# A nanobody against a Streptomyces glyoxalase-like protein

Our target is a glyoxalase-like domain-containing protein from Streptomyces.

Target sequence: MSASTLAALDAPLLVLRVFSAEFAHLPAPTLGISAIVPDLLELSFHDDLAGFEAWRAALGFAPESVSYHEQSGGRTRVLTAQTGYAGAQVRLLGYAEIPARDGGRSRQGAGR

Starting nanobody, numbered sequentially along the chain: EVQLVESGGGLVQAGGSLRLSCVASGIIISNRLMAWYRQPPGNERDWVATIYRGETLSADSVKGRFTVSRDNAKNTLYLQMNSLEPEDTATYYCWDKRNQIWGQGTLVTVSS

Modelled complex:
């Protein structure tokens, strides 16, 4: 892997400018671009799955292409969709907290 | 209705050149994000080059050899391919992400 300059981030930066021009009406995500994964543009929503859904639909991600996992010992749901986009990789993330469990009874259980 | 029609493919010897064209109808392509992709036989589509307004990006595998451009008066996207190698053999597609439209593709075969 070559030593990177800012130019290595050109693809996600270009795609971000396109999104800014074309999707200004959508909920604002937390944005991530990193020299460690230089082609990746990350859009994330924290406890705002409506924002995740708005961007999923706008970017054309099929609902079945959204993957699910948990982190923080099962306390956080994570929704992920990712696709190539004009030379970048666009990753859409949604984080939602799962209420702490009682021992022996899901709370689901305390109501929701 | 939006349509994209690629042309200019064919059989060419290694080291040769081709220019691909993508004529758009139903949209005006000036200043729009457009891209070229290619699908080698038996493989997935790979990104080749992107143009947005006056800015272009190319995949590392084609950098210095392929140039994307457009002619706004003819509503046409171009891919100039120089120093062709057998590994460039693929069906080439133009793409408009906003309308999620692909062309039918034009086959480029590079013989050794």
């Amino acid at each position: 892997m070559s030593a990177s300059t800012l130019a290595a981030l050109d693809a996600p930066l270009l795609v971000l400018r396109v999104f800014s021009a074309e999707f200004a009406h959508l909920p604002a995500p937390t944005l991530g671009i990193s020299a460690i994964v230089p082609d990746l543009l990350e859009l994330s929503f924290h406890d705002d799955l409506a924002g995740f859904e708005a961007w999923r639909a706008a970017l054309g991600f099929a609902p079945e292409s959204v993957s699910y996992h948990e982190q923080s010992g099962g306390r956080t749901r994570v929704l992920t969709a990712q696709t190539g986009y004009a030379g970048a990789q666009v990753r859409l993330l949604g984080y939602a907290e799962i209420p702490a469990r009682d021992g022996g009874r899901s709370r689901q259980g305390a109501g929701r | 209705e939006v349509q994209l029609v690629e042309s200019g493919g064919g059989l060419v010897q290694a080291g040769g050149s081709l220019r691909l064209s993508c004529v758009a109808s139903g949209i005006i392509i000036s200043n729009r994000l457009m891209a070229w992709y290619r699908q080698p036989p038996g493989n997935e589509r790979d990104w080749v080059a992107t143009i947005y307004r006056g800015e272009t990006l190319s995949a590392d595998s084609v950098k210095g050899r392929f140039t994307v451009s457009r002619d706004n008066a003819k509503n046409t996207l171009y891919l100039q391919m120089n120093s062709l190698e057998p590994e460039d053999t693929a069906t080439y597609y133009c793409w408009d992400k906003r309308n999620q439209i692909w062309g039918q593709g034009t086959l480029v075969t590079v013989s050794s």

Every structure and binding outcome here comes from a computer prediction, and none has been measured in an experiment.

## CDR2 and its helical partners

We begin with Y52V/K97N. In the starting nanobody, our template, Tyr52 of CDR2 rests on the target's helical residues Leu14 and Val18, while Lys97 of CDR3 lies against the target's Tyr85. Together these replacements are expected to reduce affinity sharply. The prediction no longer settles on a binding mode, so we have no new contacts to read. Valine may be too short to cover what tyrosine covers, but we cannot separate its effect from the asparagine's.

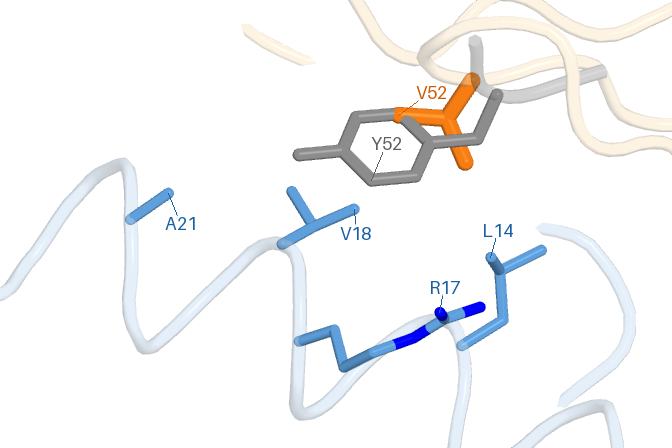
Y52V near the target's Leu14, Arg17, Val18 and Ala21, with the old side chain in gray, the new one in orange and target residues in blue. Only one of the repeated predictions is pictured each time, with dashes for its possible hydrogen bonds; the text counts only contacts that most of the models share.

Now take E55Y, also in CDR2, where Glu55 forms a salt bridge with the target's Arg17. This design is expected to reduce affinity, and its placement on the target is uncertain. A tyrosine can lie alongside an arginine, but it offers no negative charge, and that is probably what is missed.

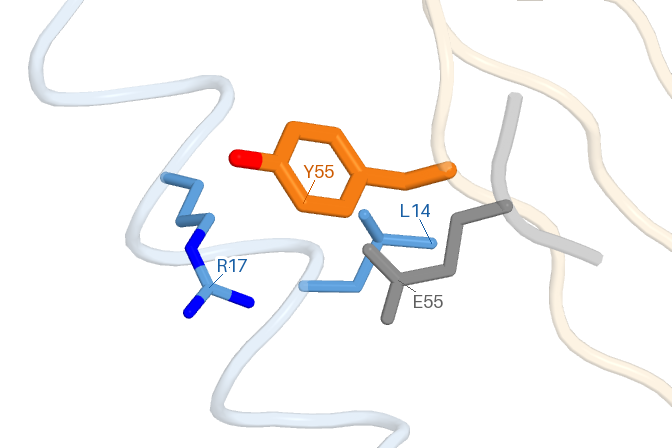
E55Y with the target's Leu14 and Arg17.

## CDR3 beside the target's Tyr85

What about K97D on its own? It reverses the charge of the lysine that leans on the target's Tyr85, a strand residue. The replacement is expected to enhance affinity greatly, and this design becomes the template.

Asp97 keeps the contact with the target's ring and adds a hydrogen bond to that tyrosine. In the nanobody's framework, Trp47 gains a hydrogen bond to the backbone of the target's Ala86, while Trp95 of CDR3 lets go of that alanine and is now found against the target's Tyr85. Notice that the aspartate sits close to the target's Glu22, a like charge. So the gain more plausibly comes from a shorter side chain and new hydrogen bonds than from charge matching.

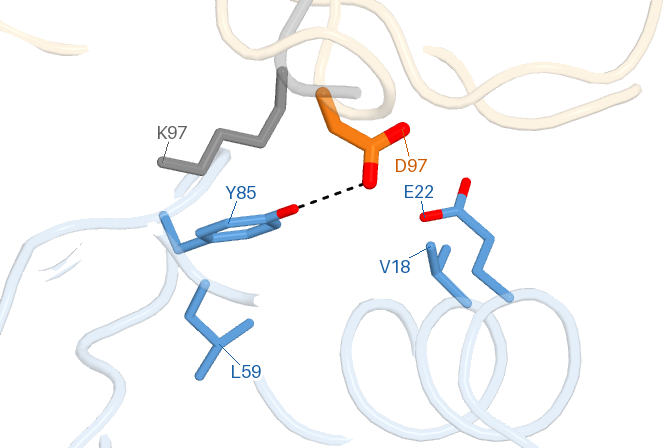
K97D among the target's Val18, Glu22, Leu59 and Tyr85.

Further along CDR3 we try Q100K. Gln100 only grazes the target's Ala58, Leu59, Gly60 and Tyr85. Here we expect reduced affinity. The lysine retains just a faint touch on the target's Tyr85. The nanobody's Tyr52 gains contact with the target's Arg17, and Asp97 is no longer near the target's Glu22, but the Trp47 hydrogen bond and the contact of Trp95 with the target's Tyr85 both disappear. A replacement at the edge may be shifting how the center sits.

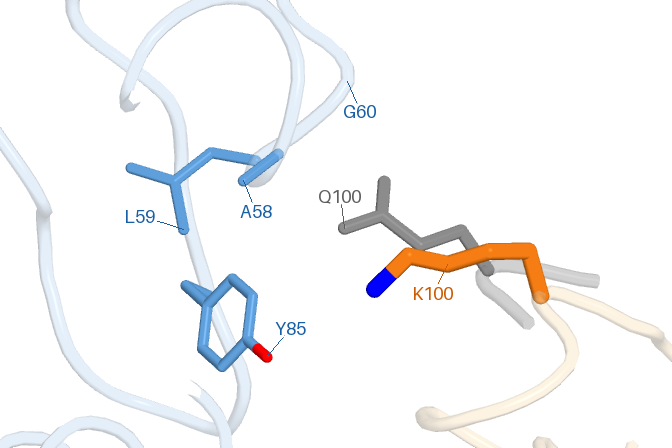
Q100K beside the target's Ala58, Leu59, Gly60 and Tyr85.

## CDR2 from Asp10 to Val18 of the target

Back in CDR2, E55L puts a hydrophobic side chain in place of the glutamate that pairs with the target's Arg17. Affinity is expected to fall. Leu55 does find the target's Leu14, but that apparently fails to repay the lost salt bridge. Tyrosine and leucine tell a consistent story: this position seems to prefer its charge.

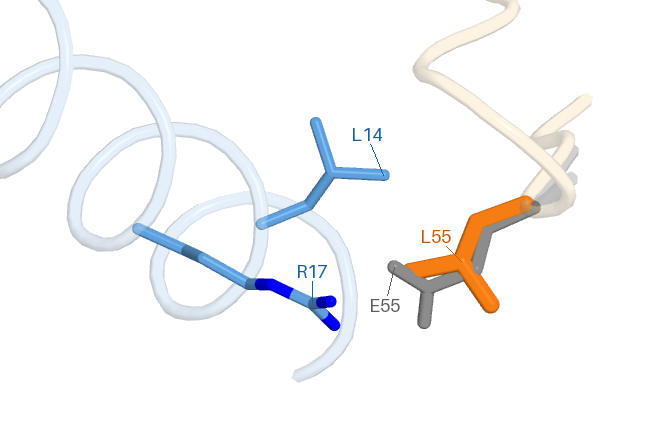
E55L next to the target's Leu14 and Arg17.

With L57A we trim a leucine that lies across the target's Asp10, Ala11 and Leu14. The expected affinity is about the same, and we keep the template as it is.

Alanine still reaches the target's Asp10 and Ala11, though not Leu14, and its neighbors adjust. The nanobody's Thr50 moves its packing from the target's Ala86 to Leu14, Leu33 trades the target's Val18 for Tyr85, and Trp47 picks up the target's Ala11. Asp97 also ends up farther from the target's Glu22. These shifts may offset the smaller side chain.

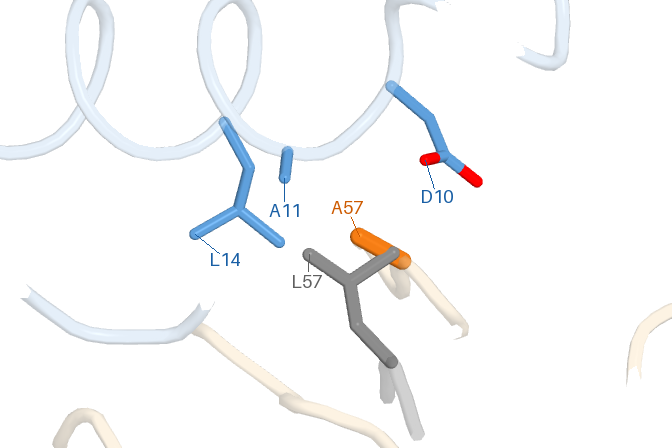
L57A against the target's Asp10, Ala11 and Leu14.

L57E gives that same leucine's place, over the target's Asp10, Ala11 and Leu14, to an acid. A large reduction in affinity is expected, and no reliable complex emerges. Glutamate would bring negative charge next to the target's Asp10 and onto an otherwise nonpolar patch. Since alanine is tolerated, that charge is a likelier problem than the loss of leucine itself.

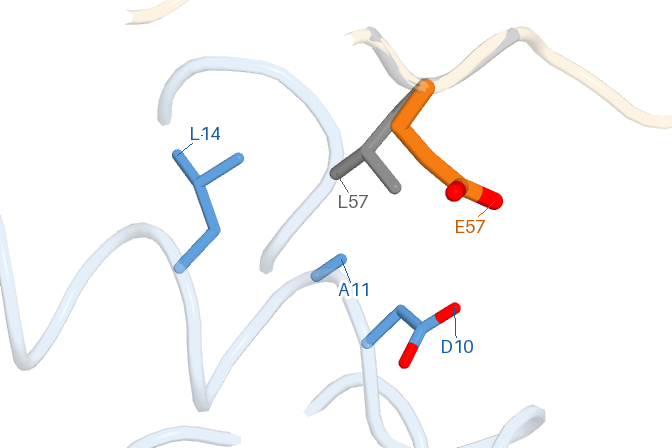
L57E laid onto the earlier design's pose, with the target's Asp10, Ala11 and Leu14.

The design Y52L/R98W alters two loops. Tyr52 covers the target's Leu14 and Val18, and Arg98 in CDR3 lies against the target's Glu22. The pair is expected to reduce affinity steeply, leaving the binding mode unresolved. We have removed both an aromatic ring from the helix and a positive charge from beside an acid, and either could be responsible.

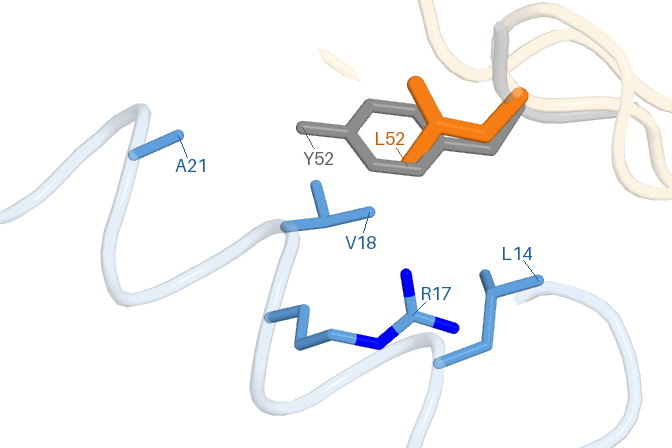
Y52L laid onto the earlier design's pose, with the target's Leu14, Arg17, Val18 and Ala21.

Y52I changes only the tyrosine over the target's Leu14 and Val18. This replacement, too, is expected to reduce affinity severely, with no dependable placement of the nanobody. Now we can assign the loss to position 52. Isoleucine is thoroughly hydrophobic, so hydrophobicity alone is not enough; the reach, flat shape or polar tip of tyrosine probably matters.

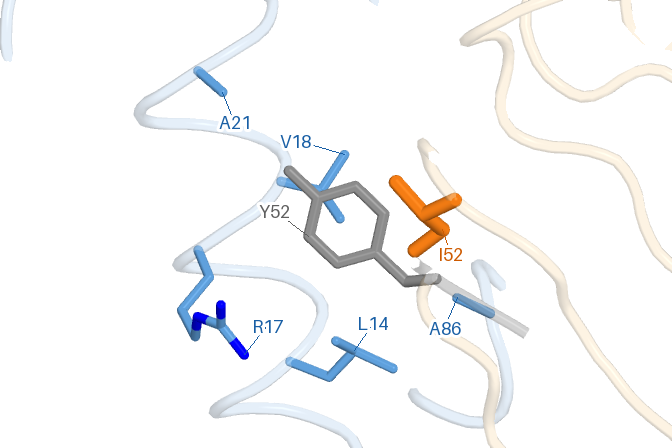
Y52I with the target's Leu14, Arg17, Val18, Ala21 and Ala86.

## Between the target's Val18, Glu22 and Tyr85

We return to CDR3 for D97L. The template's Asp97 touches and hydrogen-bonds to the target's Tyr85, close to the target's Glu22. Leucine is expected to reduce affinity. It fits against the target's Val18 and Tyr85, and the nanobody's Gln100 now contacts the target's Leu59 and bonds to the backbone of Ala58 and Gly60. But leucine cannot hydrogen-bond to the tyrosine, and Trp47 loses its bond to the target's Ala86. Those central bonds seem to be worth more than the gains around them.

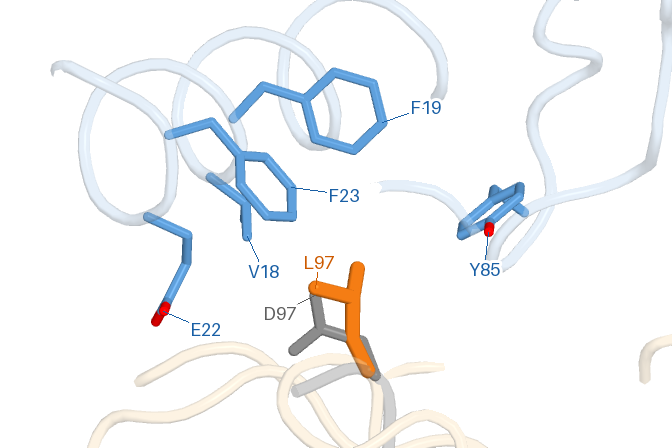
D97L among the target's Val18, Phe19, Glu22, Phe23 and Tyr85.

Nearby, W95Y exchanges one aromatic residue for another where Trp95 meets the target's Tyr85. The expected result is a much lower affinity. Tyr95 makes no lasting contact with the target, and the hydrogen bonds from the nanobody's Trp47 and Asp97 vanish, with the aspartate also leaving the vicinity of the target's Glu22. The larger tryptophan ring may be holding this whole region in position.

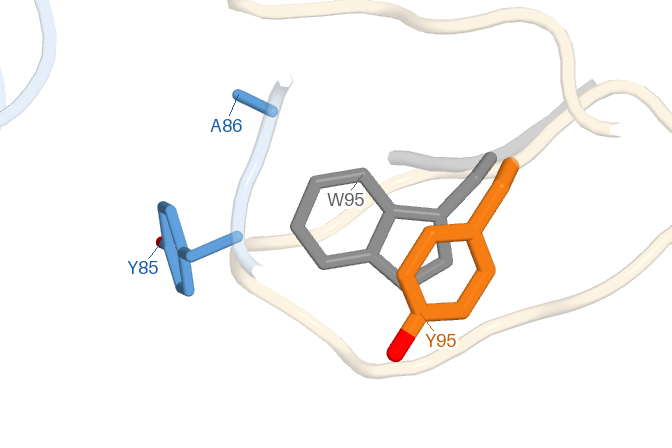
W95Y with the target's Tyr85 and Ala86.

Now consider R53E/D97Q. Arg53 in CDR2 has no stable contact with the target, while Asp97 bonds to the target's Tyr85 near the like-charged Glu22. This combination is expected to enhance affinity, and we carry both replacements forward as the new template.

Glu53 forms a salt bridge with the target's Arg17. Gln97 preserves the contact and hydrogen bond with the target's Tyr85, reaches the target's Val18, and carries no charge to repel Glu22. The nanobody's Tyr52 also gains the target's Arg17, and Gln100 bonds to the backbone of the target's Ala58. Both replacements make chemical sense, but this design cannot divide the credit.

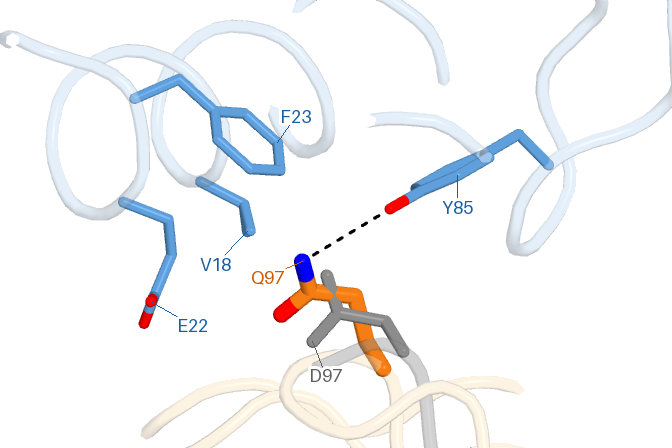
D97Q among the target's Val18, Glu22, Phe23 and Tyr85.

In L33H/Q97Y we change both Leu33 of CDR1, which contacts the target's Val18 and Ala86, and the glutamine spanning the target's Val18 and Tyr85. A major reduction in affinity is expected, and the complex is poorly defined. Histidine brings polarity to a nonpolar spot, and tyrosine may crowd the space that glutamine fills. We cannot say which matters more.

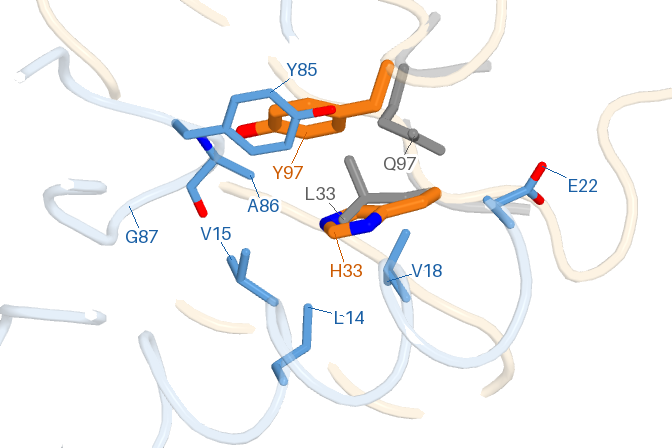
Q97Y and L33H laid onto the earlier design's pose, with the target's Leu14, Val15, Val18, Glu22, Tyr85, Ala86 and Gly87.

## Along the helix and its charged residues

L57V/R98K makes two conservative replacements. Leu57 covers the target's Asp10, Ala11 and Leu14, and Arg98 now both lies against the target's Glu22 and forms a salt bridge with it. We expect this design to reduce affinity. Valine holds the target's Asp10 and Leu14 but misses Ala11, while lysine only brushes the target's Glu22. The earlier tolerance of alanine at 57 makes the lost salt bridge the likelier cause, although neither replacement is tested alone.

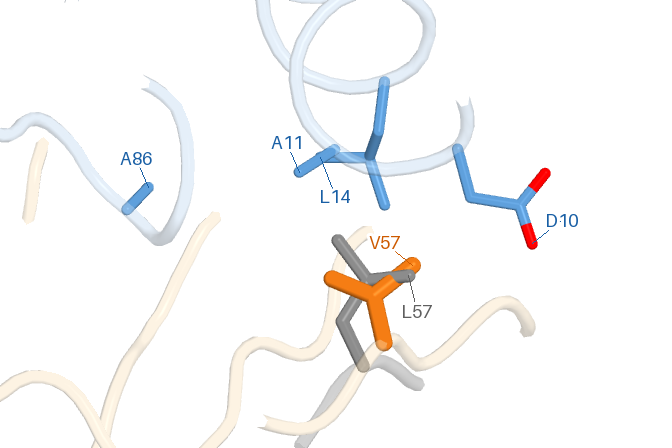
L57V with the target's Asp10, Ala11, Leu14 and Ala86.

E53L replaces the glutamate that bridges to the target's Arg17. It is expected to leave affinity essentially unchanged, and the template stays. Leu53 makes no consistent contact, and the nanobody's Tyr52 loses its touch on that arginine. So this salt bridge appears dispensable, perhaps because Glu55 already serves the same partner. The earlier gain may owe more to Gln97, or to removing Arg53, than to the new acid.

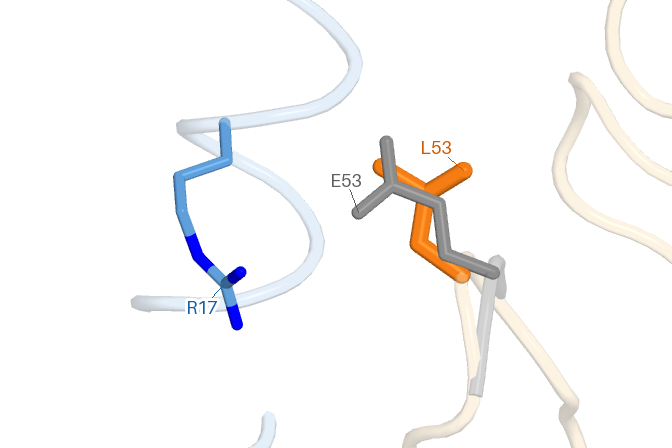
E53L beside the target's Arg17.

Then there is Y52Q, replacing a tyrosine that in this template spans the target's Leu14, Arg17 and Val18. Glutamine is expected to reduce affinity. It keeps the target's Leu14 and Val18 but loses Arg17. The drop is milder than with isoleucine, though on a different template. A long, unbranched stem may mimic part of tyrosine's reach without supplying its broad ring.

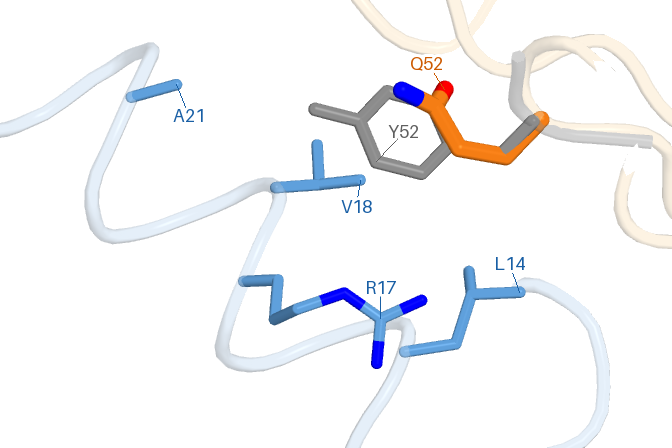
Y52Q with the target's Leu14, Arg17, Val18 and Ala21.

## The whole interface

The best design overall is the one made by R53E/D97Q, which differs from the starting nanobody by R53E/K97Q. It is expected to enhance affinity greatly over the start, and its interface is predicted with confidence.

Final sequence: EVQLVESGGGLVQAGGSLRLSCVASGIIISNRLMAWYRQPPGNERDWVATIYEGETLSADSVKGRFTVSRDNAKNTLYLQMNSLEPEDTATYYCWDQRNQIWGQGTLVTVSS

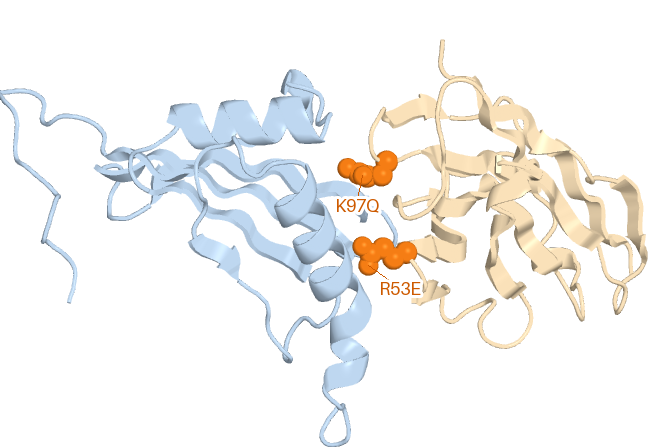
The whole final complex, with the target in pale blue, the nanobody in pale orange and the side chains that differ from the start as orange spheres.

So what does this target want? On its helix, the predictions favor the nanobody's Tyr52 over Leu14, Arg17 and Val18, with an acid at 55 to pair with Arg17. An acid at 53 appears optional. Position 57 accepts leucine or alanine, but negative charge there, beside the target's Asp10, is disfavored.

At the target's Tyr85, the predictions favor tryptophan at 95 and a modestly sized hydrogen-bonding residue at 97, glutamine in the best design. They also favor glutamine over lysine at 100 and, less certainly because their replacements come only in pairs, Arg98 facing the target's Glu22 and Leu33 against its Val18 and Ala86. The framework's Tyr37 and Trp47, along with Thr50 of CDR2, hydrogen-bond to the backbone of the target's Ala86, though none is varied here.

The predictions argue against shrinking the nanobody's aromatic residues at 52 and 95, and against trading the polar contacts at 55 and 97 for hydrophobic ones.